Substitutions in a nanobody designed against a bacterial OLD family endonuclease

A strand arginine, just beyond a run of three aromatic residues, was the most distinctive residue of the site, which also took in helical and loop surfaces. The target was a bacterial protein predicted to be an ATP-dependent endonuclease of the OLD family, possibly represented here by a single domain.

Target sequence: MYISKVSLINYKNFANAKFLFNKGINTIIGENGAGKTNVFQAIRLLLEDTSLHYSYKLTENDFNRVLEDDSWKGHWIIISLEFNELTNEEAIQSLFIHGAGIAEDDYVDKASYNLFFRPKADIRQRLSELVEGDTVGLNNILDEITINDNYETFFYRKKYCRF

Starting nanobody (VHH): QVQLQESGGGLVQAGSSLRLACAATGSTSNIYSMGWYRQAPGKQRGMVAIIYSSGSTEYADSVKGRFTISRDNAKNTVYLQMNSLKPEDTATYYCHAVTVNVNGDERVIEQYWGQGTQVTVSS

Predicted complex (target, then binder):
């Protein structure tokens, strides 16, 4: 198996970026810069999720700079890895989650592993209940938000079966 | 939904000891780690000690050998034994917990903070 795609939304210097990779050695040629470091750090966040050390240390400073001065409140960071050319054994192992079985009739050759840094469920519920155009209600909710109390890291995996 | 309540802070002289306690209540079955962070005026909140559900521990370099974190699983309570206190240990100490909730293909990682307890070490 190999990583075929990396998607980054609202993360560091990336507002909405996608990186495609080929099977084998992928060489990133160019001058060192924050962009390369941030892509590798994003991959590391997802691949080291079992340690939990990096994933729960995300802060308001990890948002894209367009969202500065509290504009990040209510927004999500989304980091996605796509894996391609999985074997059945690799599909079980690469998902890194117990109970993620492959049913007898399933054949999985692609998977995605996703990190969402987002408001907690209670905040998301209150936002979903707002009437369209209620800017006062929206601002009241957003003003309550802090990283420490109101944000969570959510991991989600998806399996793609071949037909 | 975890609530954290710290206790045991106070004013002591340098070289003294204190023991902090943090009781966790609510949905405590999914606690992955508990620990202590501290924040002095004008500084960032920094890690002091963490105890993981495995029993493994982690300490900041500045407190190694002086502070000991321990856990009472029956009470969902974490203790920080602070020995040989220095004026530099003066801070608000916050209890911190991380929960991991697994449901099928989904995993939610949440953190929770206590209100803090003041520790003041006079010279």

All structures and binding outcomes described here came from a structure prediction model, and none was measured experimentally. Residues are numbered sequentially along each chain, not by an antibody scheme. Each variant was made from the baseline, meaning the best design up to that point, and compared with it. All substitutions were in the binder.

(1) Gly104→Asp, in CDR3, was predicted to be harmful. The glycine had made no consistent contact with the target, and the variant could not be placed reliably, so the contacts did not explain the result. Glycine allows backbone conformations that other residues resist, which may have mattered in this loop. The starting design remained the baseline.

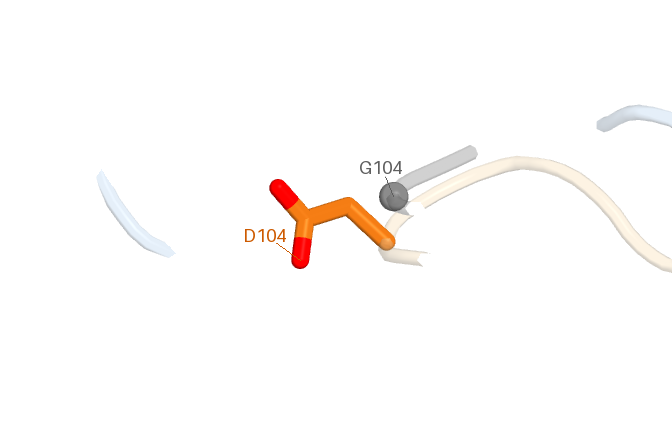
Gly104→Asp, with the old side chain in gray and the new one in orange; target residues, blue in other close-ups, were too distant to be drawn. Here and below, any dashes link polar atoms that lie close in one sampled model; some don't hold up in repeat predictions, and the text doesn't count them.

(2) Arg107→Tyr, also in CDR3, was predicted to be strongly harmful. The arginine had hydrogen-bonded to target Tyr113 and rested against target Phe155, with which it also shared a backbone hydrogen bond. No dependable pose emerged with tyrosine, perhaps because a rigid ring could not reproduce the reach and polar tip of arginine. The substitution was discarded.

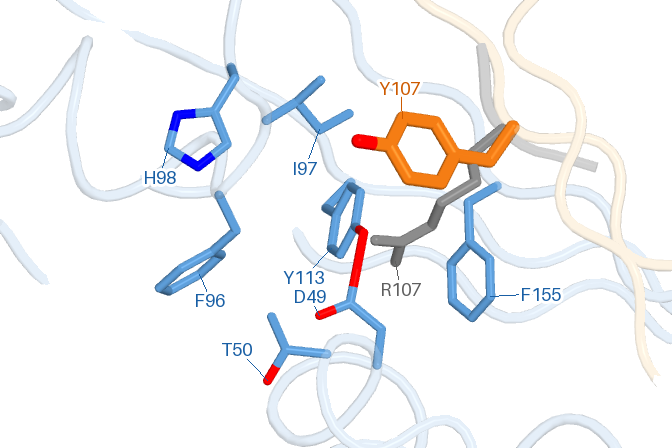
Arg107→Tyr, with the variant laid onto the earlier pose near target His98, Tyr113 and Phe155.

(3) Tyr32→Asn, in CDR1, was predicted to be helpful. The tyrosine had lain against target Leu52, in a helix, whereas the smaller asparagine only grazed it. Elsewhere, binder Tyr52 came to rest on target His53 and binder Glu110 gained a salt bridge to target Lys120, while binder His96 lost its packing against target Tyr56. Removing the bulky ring may have let the nanobody settle more favorably. This variant became the baseline.

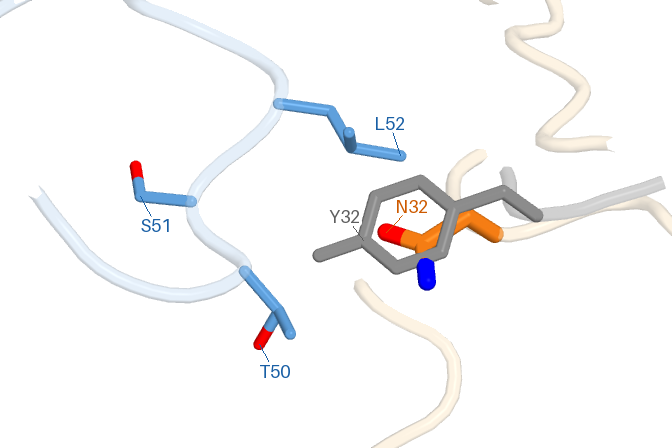
Tyr32→Asn beside target Thr50, Ser51 and Leu52.

(4) For Arg107→Trp, the predicted effect was severely harmful. In the new baseline, the arginine hydrogen-bonded to target His98 and kept its backbone bond to target Phe155. The tryptophan variant had no trustworthy placement and was dropped. As with tyrosine, aromatic bulk seemed a poor replacement for a flexible, positively charged side chain.

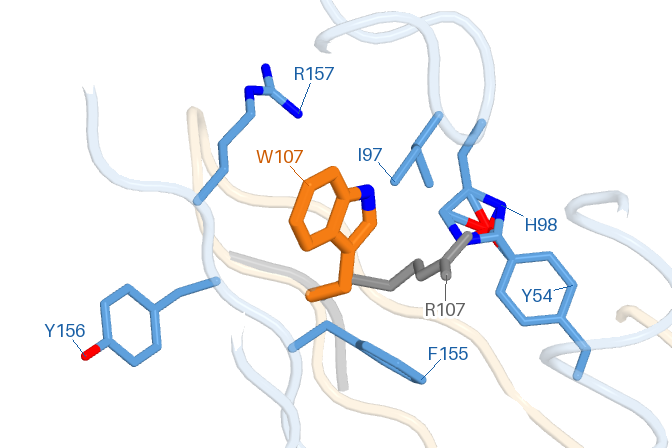
Arg107→Trp among target Ile97, His98, Phe155 and Arg157.

(5) Together, Val98→Asp + Asp105→Gly + Glu106→Tyr were predicted to be strongly harmful. Of these CDR3 residues, Val98 had lightly touched target Tyr56 and Glu106 had leaned on target Phe154. Binder Asp105 had engaged target Arg157 through packing, a backbone hydrogen bond and a salt bridge. The variant gave no reliable complex and was not kept. Losing the salt bridge was one plausible cause, but the three effects could not be separated.

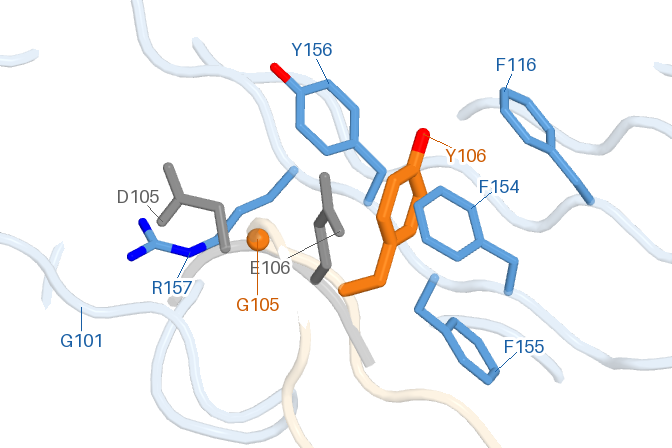
Asp105→Gly + Glu106→Tyr, with the variant laid onto the earlier pose near target Phe154, Tyr156 and Arg157.

(6) Ile50→Gly, in CDR2, was predicted to be harmless, leaving the design about level with the baseline. Neither residue contacted the target consistently, yet the pose shifted. Binder Asn32 gained a hydrogen bond to the backbone of target Ser51, and binder Ser33 and His96 met target Tyr54. These new contacts brought no net advantage, and the isoleucine was retained.

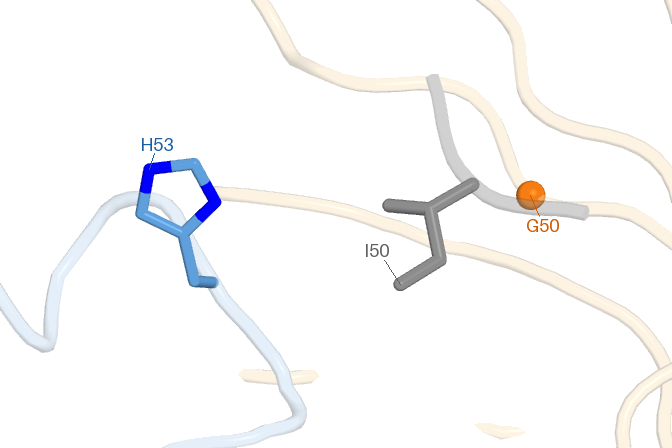
Ile50→Gly, shown with target His53.

(7) Arg107→Tyr, now in the binder carrying Asn32, was again predicted to be strongly harmful and was rejected. The arginine had bonded to target His98 and the backbone of target Phe155, whereas the variant's position was uncertain. The same outcome in two backgrounds suggested that the difficulty lay with the substitution itself.

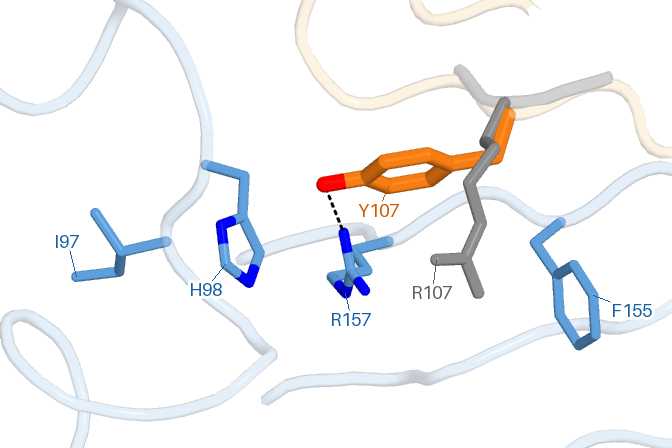
Arg107→Tyr near target Ile97, His98, Phe155 and Arg157.

(8) The CDR3 substitution Val108→Ile was predicted to be essentially neutral. Both side chains sat against Glu152 and Phe154 of the target strand, and binder Asn32 gained a hydrogen bond to the backbone of target Leu52. The surface apparently had room for an extra carbon but did not reward it. The baseline kept valine.

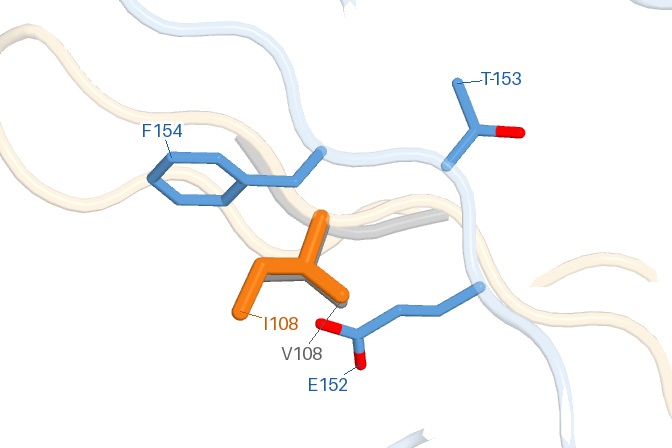
Val108→Ile alongside target Glu152, Thr153 and Phe154.

(9) Val100→Ile + Arg107→Phe + Ile109→Tyr, all in CDR3, were predicted to be very harmful. Binder Val100 had lacked a steady partner, but Arg107 had bonded to target His98 and Phe155. Binder Ile109 had paired its backbone with target Thr153 while packing against target Phe155. No convincing pose remained, and the variant was set aside. The result matched earlier aromatic replacements of the arginine, although the other two substitutions may have contributed.

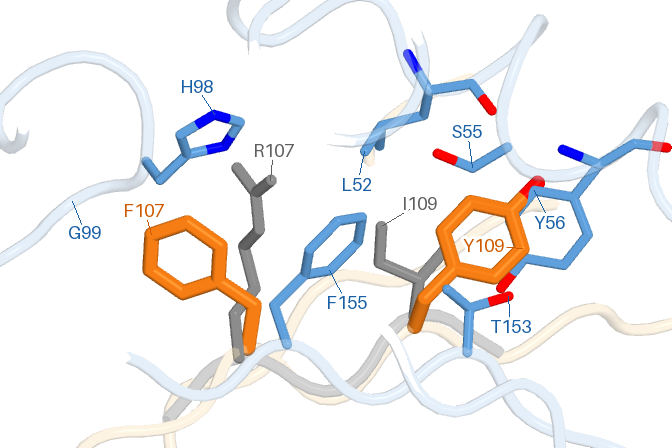
Arg107→Phe + Ile109→Tyr, with the variant laid onto the earlier pose near target Leu52, His98, Thr153 and Phe155.

(10) Val100→Glu + Ile109→Val + Glu110→Gln, all in CDR3, were predicted to be helpful. Binder position 100, previously without a steady contact, now brushed target Leu52. Binder Val109 kept the backbone bond to target Thr153 and the packing against target Phe155, and also met target Leu52. Binder Glu110 had formed a salt bridge with target Lys120 but lay near the negative charge of target Glu152. Glutamine gave up that bridge, still packed against the lysine and hydrogen-bonded to the glutamate. Relief of charge repulsion was a reasonable explanation, although no substitution was tested alone. All three were carried into the new baseline.

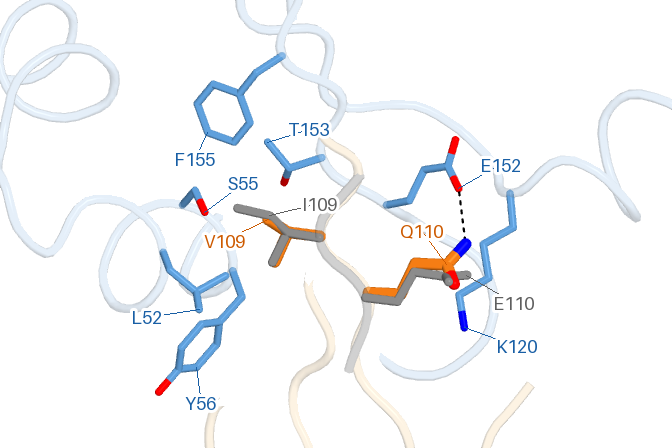
Ile109→Val + Glu110→Gln with target Leu52, Lys120, Glu152, Thr153 and Phe155.

(11) Asp105→Trp was predicted to be harmful. The tryptophan preserved the backbone bond and packing with target Arg157 and also reached target Ala100 and Lys159, but it could not form the aspartate's salt bridge. On this basic patch, extra contact surface apparently failed to make up for the lost charge pairing. The aspartate stayed.

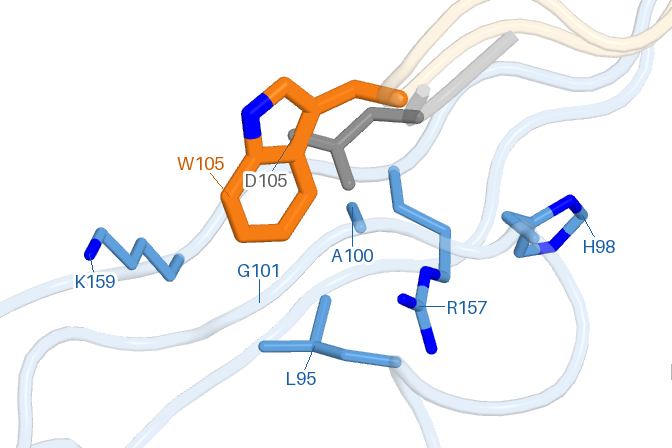
Asp105→Trp near target Ala100, Arg157 and Lys159.

(12) With Glu106→Leu, the prediction was of a strongly harmful change. The glutamate had lain against target Phe154 and Tyr156. The nanobody now adopted a different pose, with the leucine against target Phe14, Phe19, Ala34, Gly35 and Lys36. Although leucine might seem suited to the original aromatic neighbors, an exposed hydrophobic group may have encouraged docking elsewhere. The baseline was unchanged.

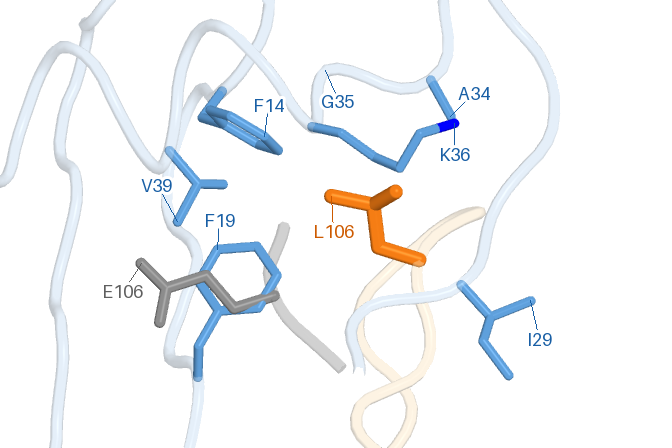
Glu106→Leu, with the old binder laid onto the new pose near target Phe14, Phe19, Ala34 and Lys36.

(13) The combination Tyr52→Trp + Asp105→Tyr + Glu106→Ile was predicted to be severely harmful. Binder Tyr52, in CDR2, had rested on target His53, while the two acidic residues had engaged target Phe154, Tyr156 and Arg157. The variant could not be positioned with confidence and was discarded. Single replacements of either acid had already been unfavorable, so their loss probably contributed; the effect of the tryptophan remained unknown.

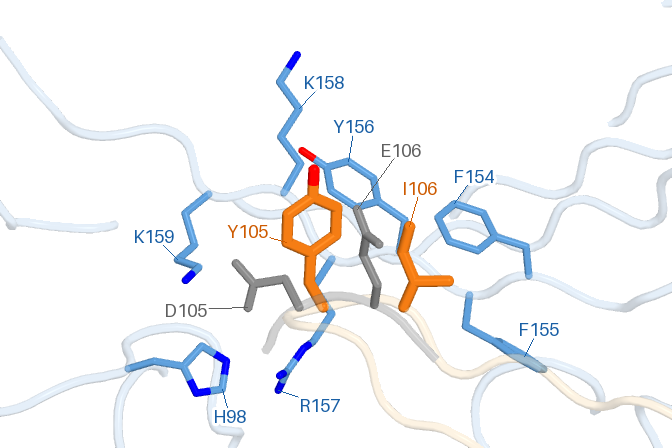
Asp105→Tyr + Glu106→Ile, with the variant laid onto the earlier pose along target Phe154 to Lys159.

(14) Asn32→Asp was predicted to be harmless but no better, and was not adopted. The asparagine had packed against target Leu52, whereas the aspartate held no consistent contact. That contact thus seemed dispensable, suggesting that the earlier gain at this position owed more to removing tyrosine than to introducing asparagine.

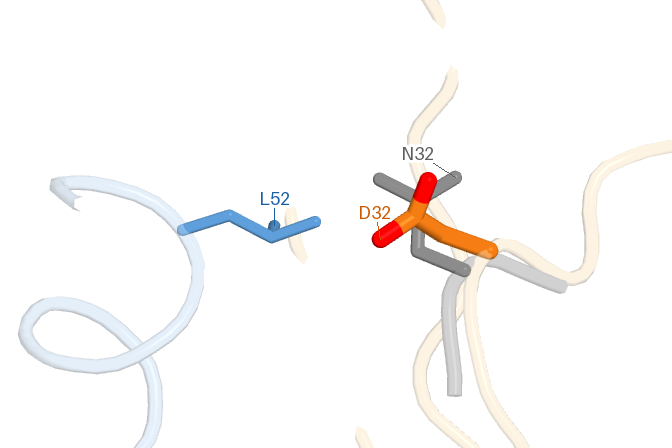
Asn32→Asp, shown with target Leu52.

(15) Introduced together, Glu100→Phe + Val109→Leu + Gln111→Ile were predicted to be strongly harmful. Binder Glu100 had only skimmed target Leu52, while Val109 had contacted target Leu52 and Phe155 and paired with the backbone of target Thr153. The backbone of binder Gln111 had hydrogen-bonded to target Lys120. The variant lacked a reliable pose and was dropped. Leucine favors strands less than β-branched valine does, which may have mattered, but no single cause could be assigned.

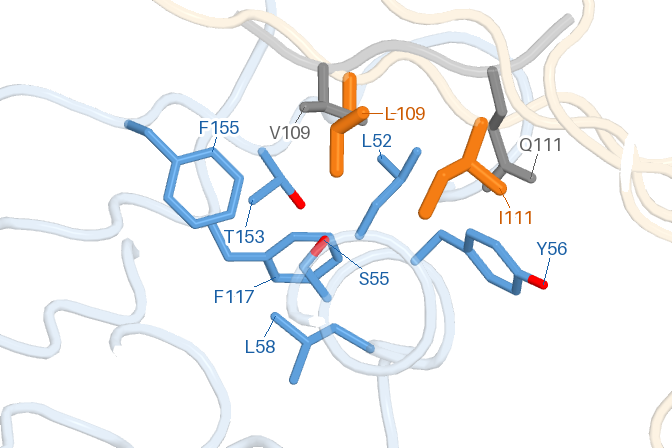
Val109→Leu + Gln111→Ile near target Leu52, Tyr56, Thr153 and Phe155.

(16) The charge reversal Asp105→Arg was predicted to be very harmful and was rejected. Packing and backbone bonding with target Arg157 persisted, but the salt bridge disappeared and the pose shifted. The penalty exceeded that of neutral tryptophan, consistent with an attraction having been replaced by repulsion between two arginines.

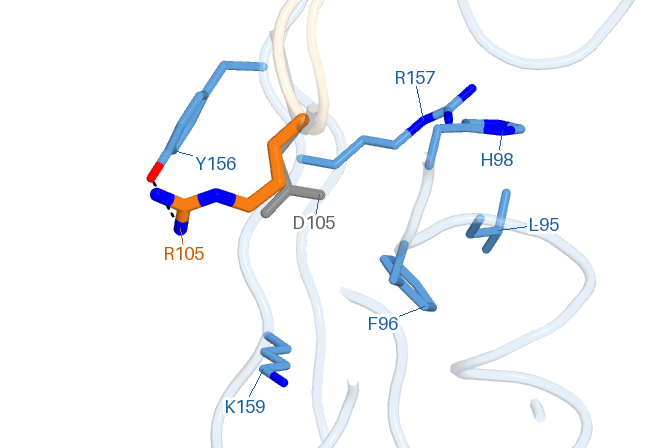
Asp105→Arg near target His98, Tyr156, Arg157 and Lys159.

(17) Tyr52→Lys was predicted to make little difference. Lysine packed against target His53 as tyrosine had, suggesting that this CDR2 contact did not require an aromatic ring. The baseline kept tyrosine.

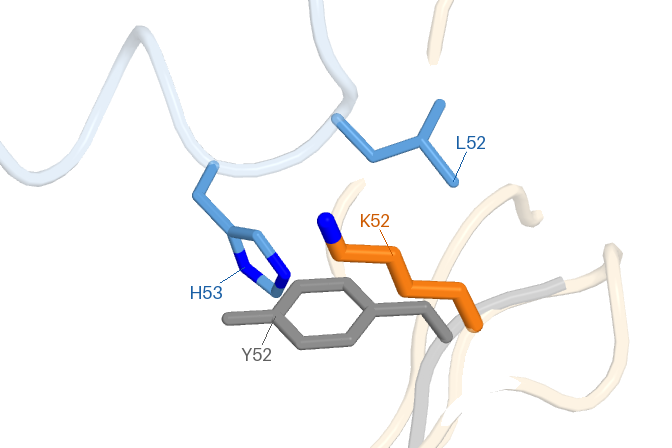
Tyr52→Lys in the binder, beside target Leu52 and His53.

The best design overall was variant 10, which carried Tyr32→Asn + Val100→Glu + Ile109→Val + Glu110→Gln. It was predicted to be far better than the starting nanobody, although its interface was modelled with only moderate confidence.

Final sequence: QVQLQESGGGLVQAGSSLRLACAATGSTSNINSMGWYRQAPGKQRGMVAIIYSSGSTEYADSVKGRFTISRDNAKNTVYLQMNSLKPEDTATYYCHAVTENVNGDERVVQQYWGQGTQVTVSS

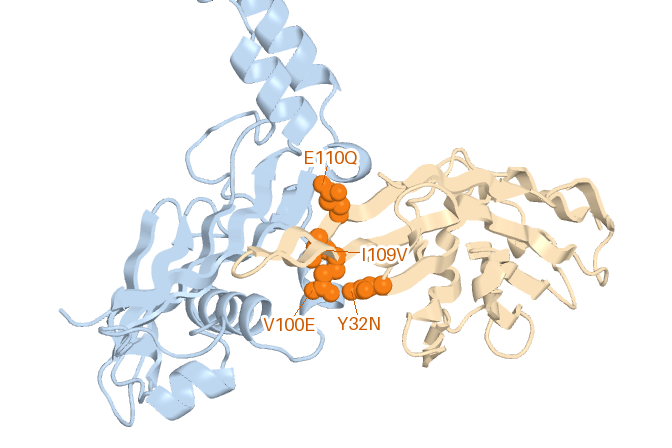
The whole final complex, with the target in pale blue, the binder in pale orange and side chains that differ from the start as orange spheres.

The predictions favored a binder whose CDR3 ran alongside the target strand, with the backbones of binder residues 105, 107 and 109 bonded to target Arg157, Phe155 and Thr153, respectively. Along this stretch, they favored an acid at binder position 105 to pair with target Arg157, glutamate at 106 over target Phe154 and Tyr156, and arginine at 107 to reach target Tyr113 or His98. Either valine or isoleucine suited binder position 108. A compact valine at 109 and a neutral glutamine at 110, the latter between target Lys120 and Glu152, were favored as part of a set with binder Glu100.

Around this core, binder His96 and Val98 covered target Tyr56, the backbone of binder Gln111 bonded to target Lys120, and binder framework residue Trp113 rested on target Asn148. The predictions preferred a small polar side chain to tyrosine at binder position 32 and tolerated the single substitutions tried at 50 and 52. They weighed against aromatic residues at binder position 107, loss or reversal of the charge at 105, leucine at 106 and aspartate in place of Gly104.